Designing a minibinder for a Bowdeniella phosphohistidine phosphatase

A tryptophan stands out in one loop of this site, surrounded by a mix of charged and greasy side chains. It belongs to the target, a phosphohistidine phosphatase from Bowdeniella, which here faces a helical minibinder of 83 residues.

Target sequence: MEASKLILVRHAKSDWDLVVPDIDRPLASRGRRQAPHTGTWLAEQAFDVDLVALSPALRAQETWRLIATQWDMPAPVRTCEELYTFSGASLKRAIAGIAEAGSVLVVGHNPALEDLATQLTGQAVRMVTSAVAVIEYASSDRWLNDGTLQFCGRPGE

Starting binder: MKHLEEFSKEEKEKLYKKIKKNYEAFKNSKNFEEEFGPFLLSFASEYFEDYKSEEDLKYDDDKEKIFAIIMSIAYDLIKKDKK

Predicted complex (target, then binder):
């Protein structure tokens, strides 16, 4: 049986000086520089991804758009309203709702991403903006808190 | 990042201004009471990233102190608006 992966991507640095509703807050200049590096790294890994699932937040959407300039992968890309969450438990439920997809890449938010990754792998996971956490499962039932952390960090660092 | 006791008045004022701006943008949202806490955690996470050098950050202690400052500012802003 082929292992499945959960690839968690934290959106790149956002613009905290702009006064807009949180969901509409865009990337900062630094974030627009970060995200392509994450994209280049993802392209080099040649992951088999069955679905890309994005938070509807503008900063997550823009992060993916910039990643996609560097990574030509054929998987469908879906915006999932439930991924706009800061809760690890809510994030887990949202991702479980798309579990039939096999390997999934998610662009989302802290602290939800760190909490979920820590829960699934049993080790403390820290994710800076534009960081990637790659969690691998030996079976299709990847939500049993037995994932293996394969990588965590901001690529290029 | 500097220790809390070394956190300059200028740095505290900059933090206050950022939190105030985002509070004003957020306070009239439909789900403010449910979202502002998690929003502050998201803000704090990115704020700590601005202090990402190991020389600037004494891990858990500095994060807890800065988080307490962030929450204190947010509480004061909410309290002022209740009047």
């Amino acid at each position: 049986m082929e292992a499945s992966k959960l690839i968690l991507v934290r959106h790149a640095k956002s613009d905290w000086d702009l006064v807009v509703p949180d969901i509409d807050r865009p990337l900062a200049s630094r974030g627009r520089r970060q995200a392509p590096h994450t994209g280049t790294w993802l392209a080099e890994q040649a992951f088999d991804v069955d679905l890309v699932a994005l938070s509807p937040a503008l900063r997550a959407q823009e992060t993916w758009r910039l990643i996609a300039t560097q990574w030509d992968m054929p998987a469908p890309v879906r915006t999932c309203e439930e991924l706009y969450t800061f809760s690890g438990a809510s994030l887990k439920r949202a991702i479980a709702g798309i579990a039939e997809a096999g390997s999934v890449l998610v662009v989302g938010h802290n602290p939800a991403l760190e909490d979920l990754a820590t829960q699934l792998t049993g080790q403390a996971v820290r994710m800076v903006t534009s960081a990637v956490a790659v969690i691998e499962y030996a079976s299709s039932d990847r939500w049993l808190n037995d994932g293996t952390l394969q990588f965590c960090g901001r690529p290029g660092e | 990042m500097k220790h809390l006791e070394e956190f300059s008045k200028e740095e505290k004022e900059k933090l206050y201004k950022k939190i105030k701006k985002n509070y004003e943008a957020f306070k009239n949202s439909k789900n403010f009471e449910e979202e502002f806490g998690p929003f502050l955690l998201s803000f704090a996470s990115e704020y700590f990233e601005d202090y990402k050098s190991e020389e600037d950050l004494k891990y858990d202690d500095d994060k807890e102190k800065i988080f307490a400052i962030i929450m204190s500012i947010a509480y004061d802003l909410i309290k002022k608006d209740k009047k």

All structures and effects on binding are computed, not measured, and reflect how a prediction model rates the interface. Each round mutates the parent, meaning the best binder so far. Mutations always refer to the binder.

What do S42D, E49I and K52M do? The design ranks level with the parent, so they are dropped. In the second helix, Asp42 keeps the serine's contact with target Phe86 and adds a salt bridge to target Arg10. Ile49 gives up the glutamate's bonds to target Thr129 and Arg154, while Met52 removes a positive loop charge near target Arg30. Gains and losses may cancel.

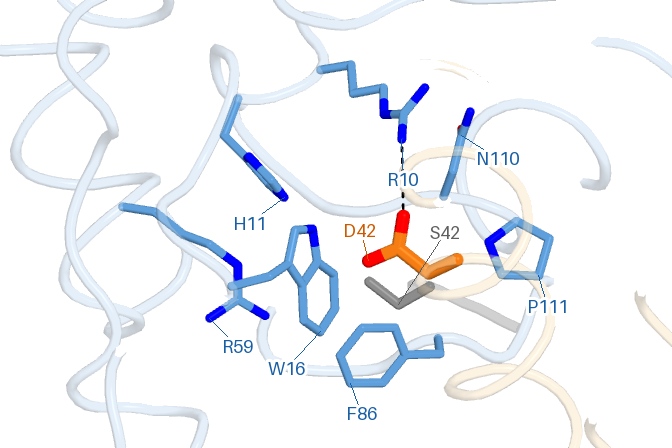
S42D near target Arg10, Phe86 and Asn110, with the old side chain gray, the new one orange and target residues blue. Each close-up shows one of several predicted models, with close polar atoms joined by dashes; the text goes by what most predictions agree on, which may be fewer bonds.

How about L41I, S42A and F43D? The trio is computed to be unfavorable and is discarded. The original second-helix residues rest against target Pro111, Phe86 and Trp16, respectively, but the variant has no reliable placement. Putting a charge where a ring met the tryptophan is a plausible cause, though it is not tested alone.

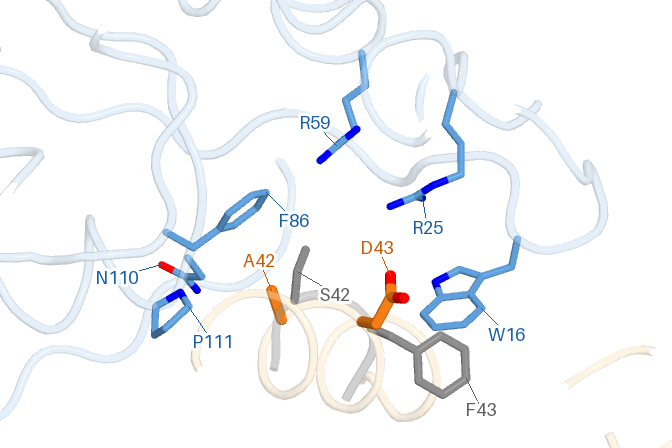
S42A and F43D with target Trp16, Phe86 and Pro111.

What follows from N22W, A25V and F43H? They are predicted to diminish binding sharply, and the parent stays. In the first helix, Asn22 hydrogen-bonds to the backbone of target Trp16, and Ala25 grazes target Val20. Larger residues might crowd this loop, while His43 offers a more polar ring than phenylalanine. The model cannot settle on a pose, so these remain guesses.

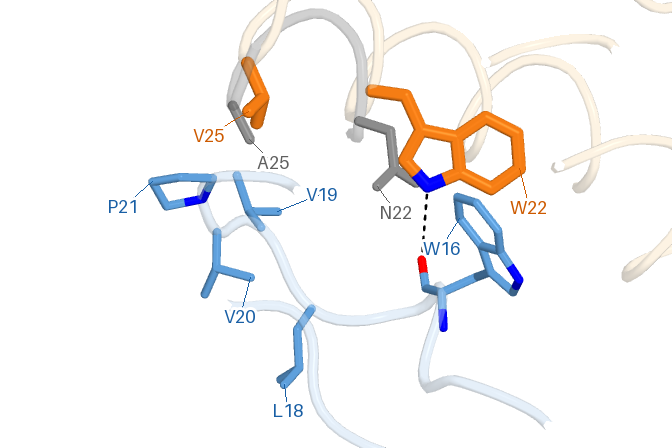
N22W and A25V beside target Trp16, Val19 and Val20.

And K21Q, E46Q and E49L? This set ranks far worse and is rejected. In the parent, Lys21 leans on target Val19, Glu46 hydrogen-bonds to target Ser14 and Trp16, and Glu49 bonds to target Thr129 and Arg154. The variant's position is uncertain, but removing two acids from a surface rich in basic residues could explain the loss.

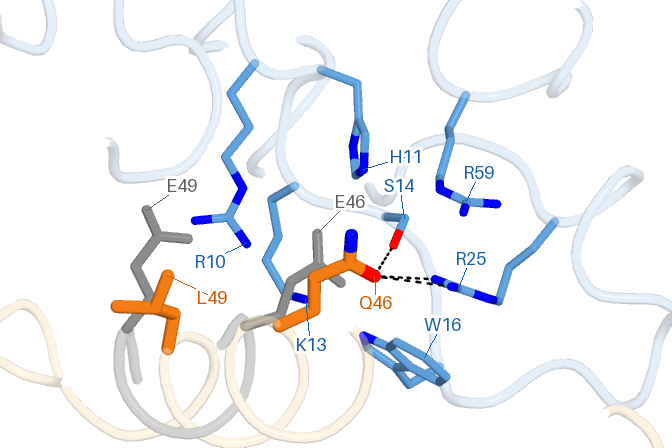
E46Q and E49L with target Arg10, Lys13, Ser14 and Trp16.

What happens with F39W, S45R and E46K? The combination is predicted to be severely damaging and goes no further. It enlarges the ring that meets target Trp16 and Asp22, replaces a serine bonded to target Arg10, and reverses the charge of Glu46. No dependable pose emerges, although new positive charges near target Arg10 and Lys13 would be expected to repel.

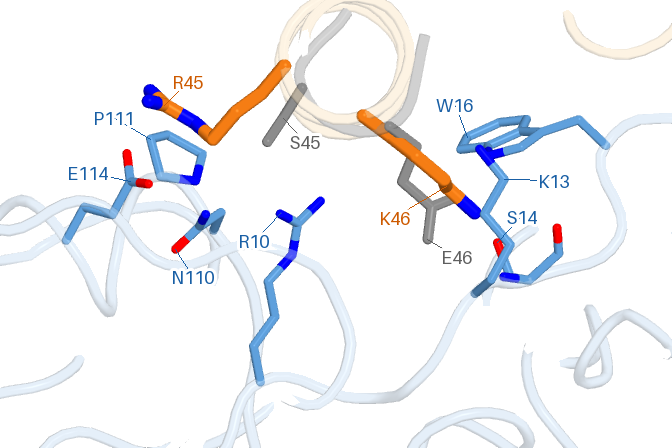
E46K and S45R, laid onto the earlier pose, near target Arg10, Lys13 and Trp16.

What does E49Y do alone? It is predicted to boost binding greatly and gives the new parent. The glutamate's bonds to target Thr129 and Arg154 give way to a hydrogen bond with target Glu114 and packing against target Arg126, Met127 and Val128. The binder also shifts: its first helix gains contacts with target Trp16 and Val19, while its second loses some with target Asp22, Phe86 and Pro111. The benefit may come from this reseating as much as from the ring itself.

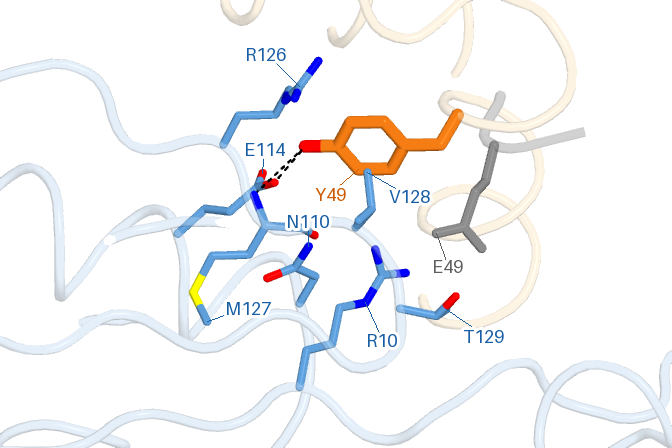
E49Y among target Glu114, Arg126, Met127, Val128 and Thr129.

How does F43Y fare? It is predicted to be tolerated, with no clear gain, and is not kept. Either ring lies against target Trp16, so the added hydroxyl seems to contribute little, despite some reshuffled contacts elsewhere.

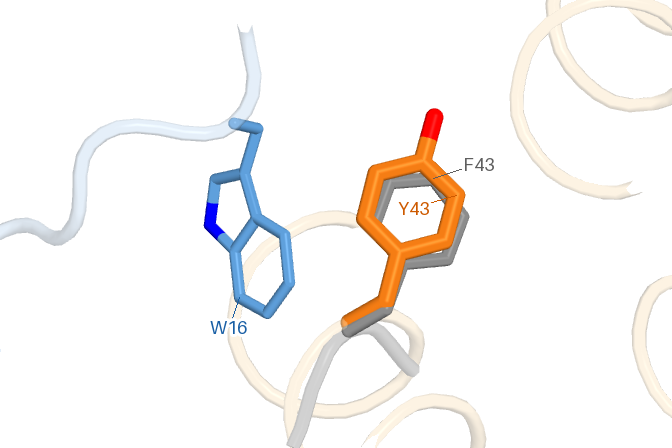
F43Y next to target Trp16.

What comes of F26R? It is inferior by the score, so the phenylalanine stays. From the first helix, Phe26 covers target Val19, Val20 and Pro21. Arginine trades that packing for a hydrogen bond to the backbone of target Val20, apparently a poor exchange on such a greasy stretch.

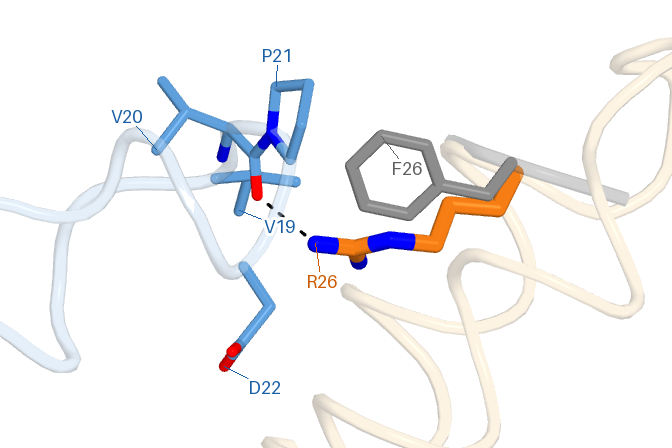
F26R by target Val19, Val20, Pro21 and Asp22.

What about F43L? The ranking hardly moves, and the parent is retained. Leucine still packs against target Trp16, though binder Asn22 and Glu54 lose contacts elsewhere. This suggests that a sizable hydrophobic side chain can serve here without being aromatic.

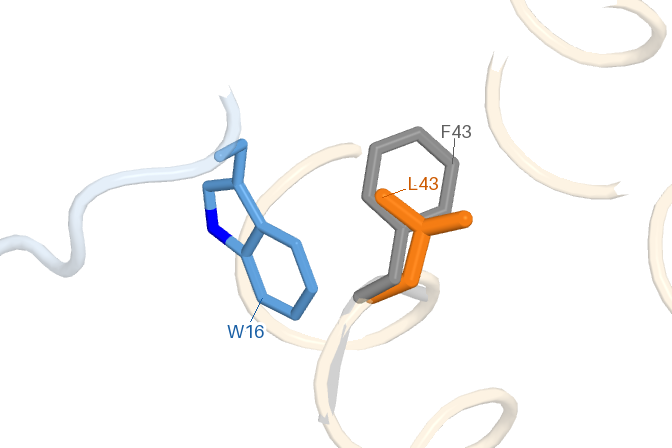
F43L next to target Trp16.

How do F43Y, S45N and Y49E act together? They are computed to be highly unfavorable and are set aside. Tyr43 still meets target Trp16, but the binder sits differently. Asn45 loses the serine's hold on target Arg10 and Asn110, and Glu49 leaves the tyrosine's patch around target Glu114 for target Arg10 and Lys13. The altered pose may be responsible, but no single mutation can be blamed.

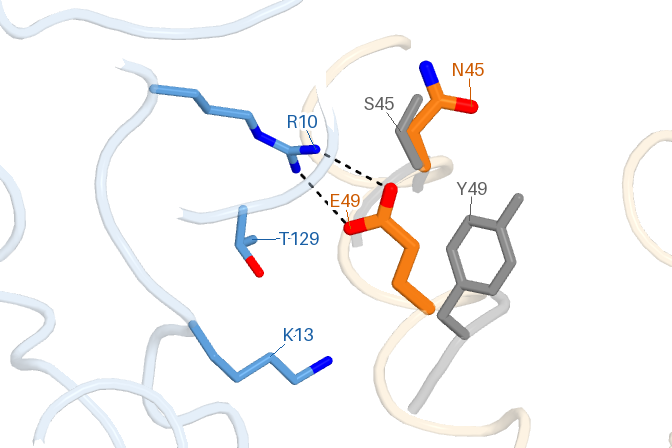
Y49E and S45N, with the old binder laid onto the new pose, near target Arg10, Lys13 and Thr129.

What is the effect of P38A, L41I and M71F? The design ranks better, and all three pass into the new parent. Ala38 keeps the proline's contacts with target Asp22 and Phe86. Ile41 touches target Phe86, as leucine did, and also reaches target Pro111. Position 71, in the fourth helix, has no lasting target contact before or after. Closer packing or a steadier helix might outweigh the contacts lost by binder Ser45 and Glu54, but the credit belongs to the group.

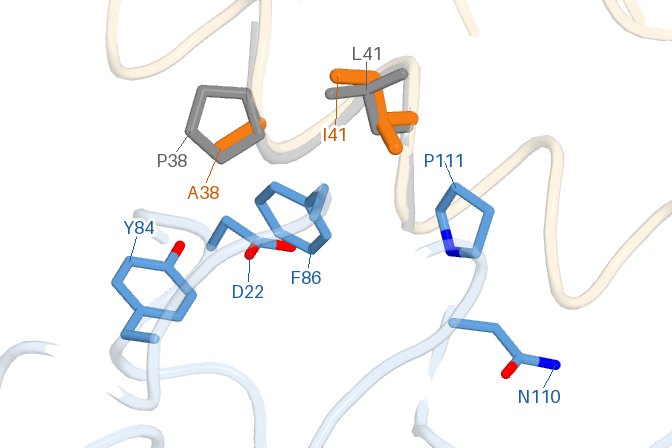
P38A and L41I with target Asp22, Phe86 and Pro111.

Where do K2S, D62G and K65E lead? They leave the ranking essentially unchanged and are not adopted. Position 2 lies in the binder's opening loop and the others in its fourth helix. None holds the target before or after, which probably explains the indifference.

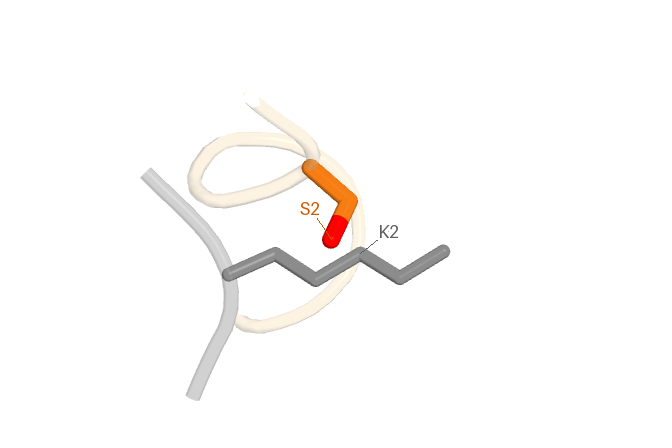
K2S, with no target residue close enough to draw.

What do H3L, Y49E and D62G bring? The set is computed to be neutral, and the parent stands. Positions 3 and 62 stay clear of the target. Glu49 gives up target Glu114 and Met127 but forms salt bridges with target Arg10 and Arg154 and hydrogen bonds with target Thr129. In this parent, those polar contacts seem able to stand in for the ring.

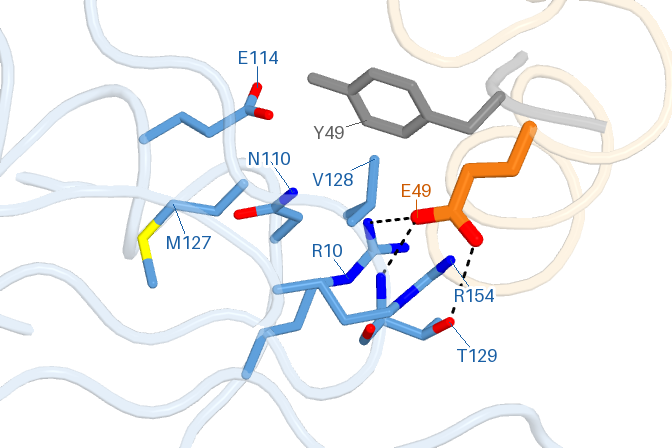
Y49E among target Arg10, Glu114, Thr129 and Arg154.

How do E46N, Y49Q and K63H turn out? They are predicted to diminish binding and are left behind. The shorter, neutral Asn46 still hydrogen-bonds to target Lys13 and Trp16, but loses the salt bridge to that lysine and the bonds to target Ser14. Gln49 swaps target Glu114 for target Arg10 and Thr129. In the fourth helix, His63 loses the lysine's salt bridge to target Glu114. The missing charge pairs are a likely cost.

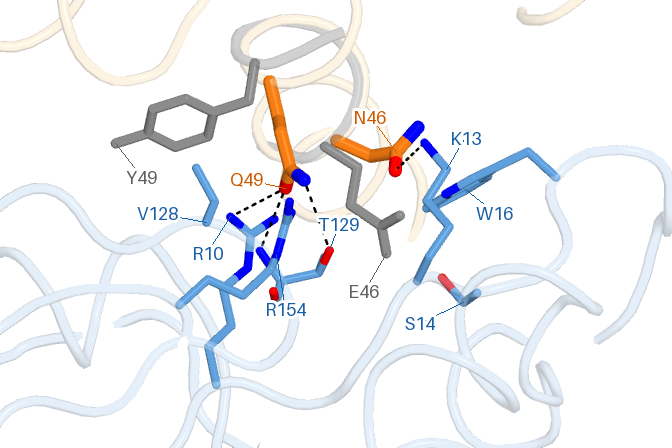
Y49Q and E46N with target Arg10, Lys13, Ser14, Trp16 and Thr129.

What does F43Y do in the current parent? It ranks about the same and is passed over. Tyrosine lies against target Trp16 just as phenylalanine does, and its hydroxyl finds no target partner.

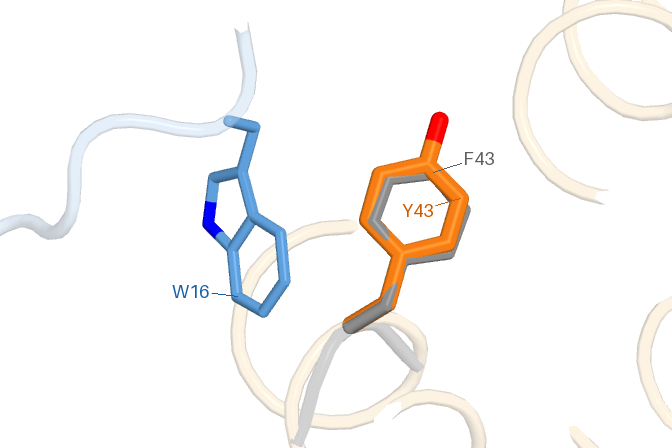
F43Y beside target Trp16.

And F43V, E46Y and D60A? This variant is far inferior by the score and is abandoned. Valine offers target Trp16 less surface, tyrosine puts a bulky ring where Glu46 bonds to target Lys13, Ser14 and Trp16, and alanine cannot make the salt bridge from Asp60 to target Arg126. Any of these could matter, and the pose is too uncertain to say which.

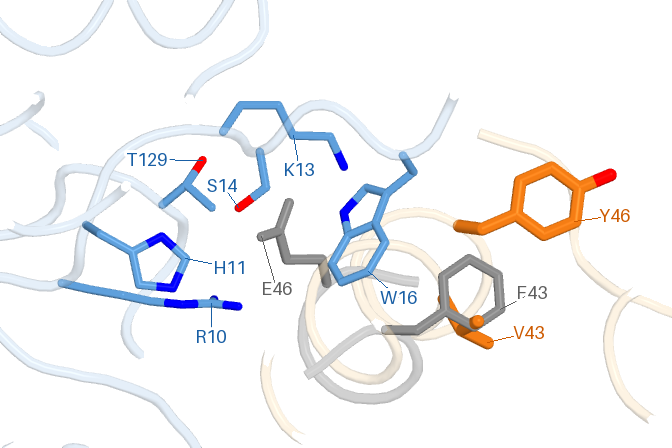
E46Y and F43V, laid onto the earlier pose, near target Lys13, Ser14 and Trp16.

What does S45N do by itself? It is predicted to be tolerated but brings no gain, so serine remains. Asparagine preserves the backbone hydrogen bond to target Arg10 and the packing on target Asn110. It picks up target Pro111 as binder Ile41 lets go of it, seemingly an even trade.

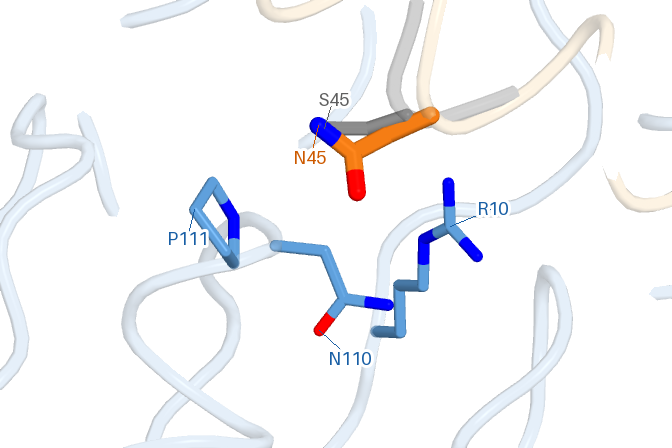
S45N with target Arg10, Asn110 and Pro111.

What does Y49E do by itself? It ranks alongside the parent, which keeps its tyrosine. Glutamate again exchanges target Glu114 and Met127 for bonds to target Arg10, Thr129 and Arg154. Tyrosine's large predicted advantage in the starting binder therefore appears to depend on the surrounding sequence.

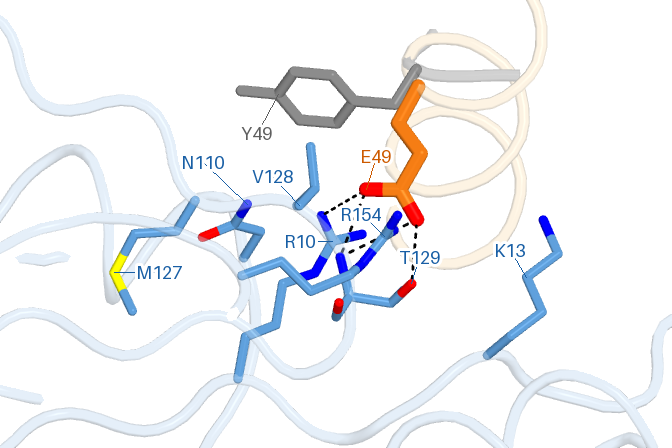
Y49E with target Arg10, Met127, Val128, Thr129 and Arg154.

The best design overall carries P38A, L41I, E49Y and M71F. It ranks far better than the start, and its interface is predicted with confidence.

Final binder: MKHLEEFSKEEKEKLYKKIKKNYEAFKNSKNFEEEFGAFLISFASEYFYDYKSEEDLKYDDDKEKIFAIIFSIAYDLIKKDKK

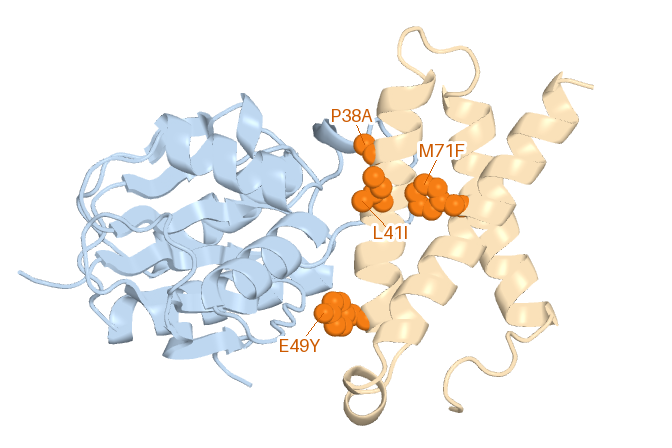
The final complex, with the target pale blue, the binder pale orange and side chains that differ from the start as orange spheres.

So what does this target want? The predictions favor a binder that surrounds target Trp16, using Phe39 and a large hydrophobic residue at position 43, where phenylalanine, tyrosine and leucine all serve. They favor Glu46, bonded to target Lys13, Ser14 and Trp16. Every variant replacing it ranks worse, though each also carries other mutations. Phe26 suits the greasy target stretch from Val19 to Pro21, and the pair Ala38 and Ile41 fits against target Phe86.

At position 49, tyrosine reaching target Glu114, Met127 and Val128 is favored, although glutamate matches it once P38A, L41I and M71F are present. Position 45 accepts a small polar residue, serine or asparagine, and Ser42 hydrogen-bonds to target Asp22 and Arg59. Around the rim, binder Lys18, Asp50, Asp60 and Lys63 meet opposite charges in the model.

The predictions argue against arginine at position 26. Less firmly, because the evidence comes from combined mutations, they discourage aspartate, histidine or valine at 43, added bulk at 22 and 25, and positive charge at 45 and 46.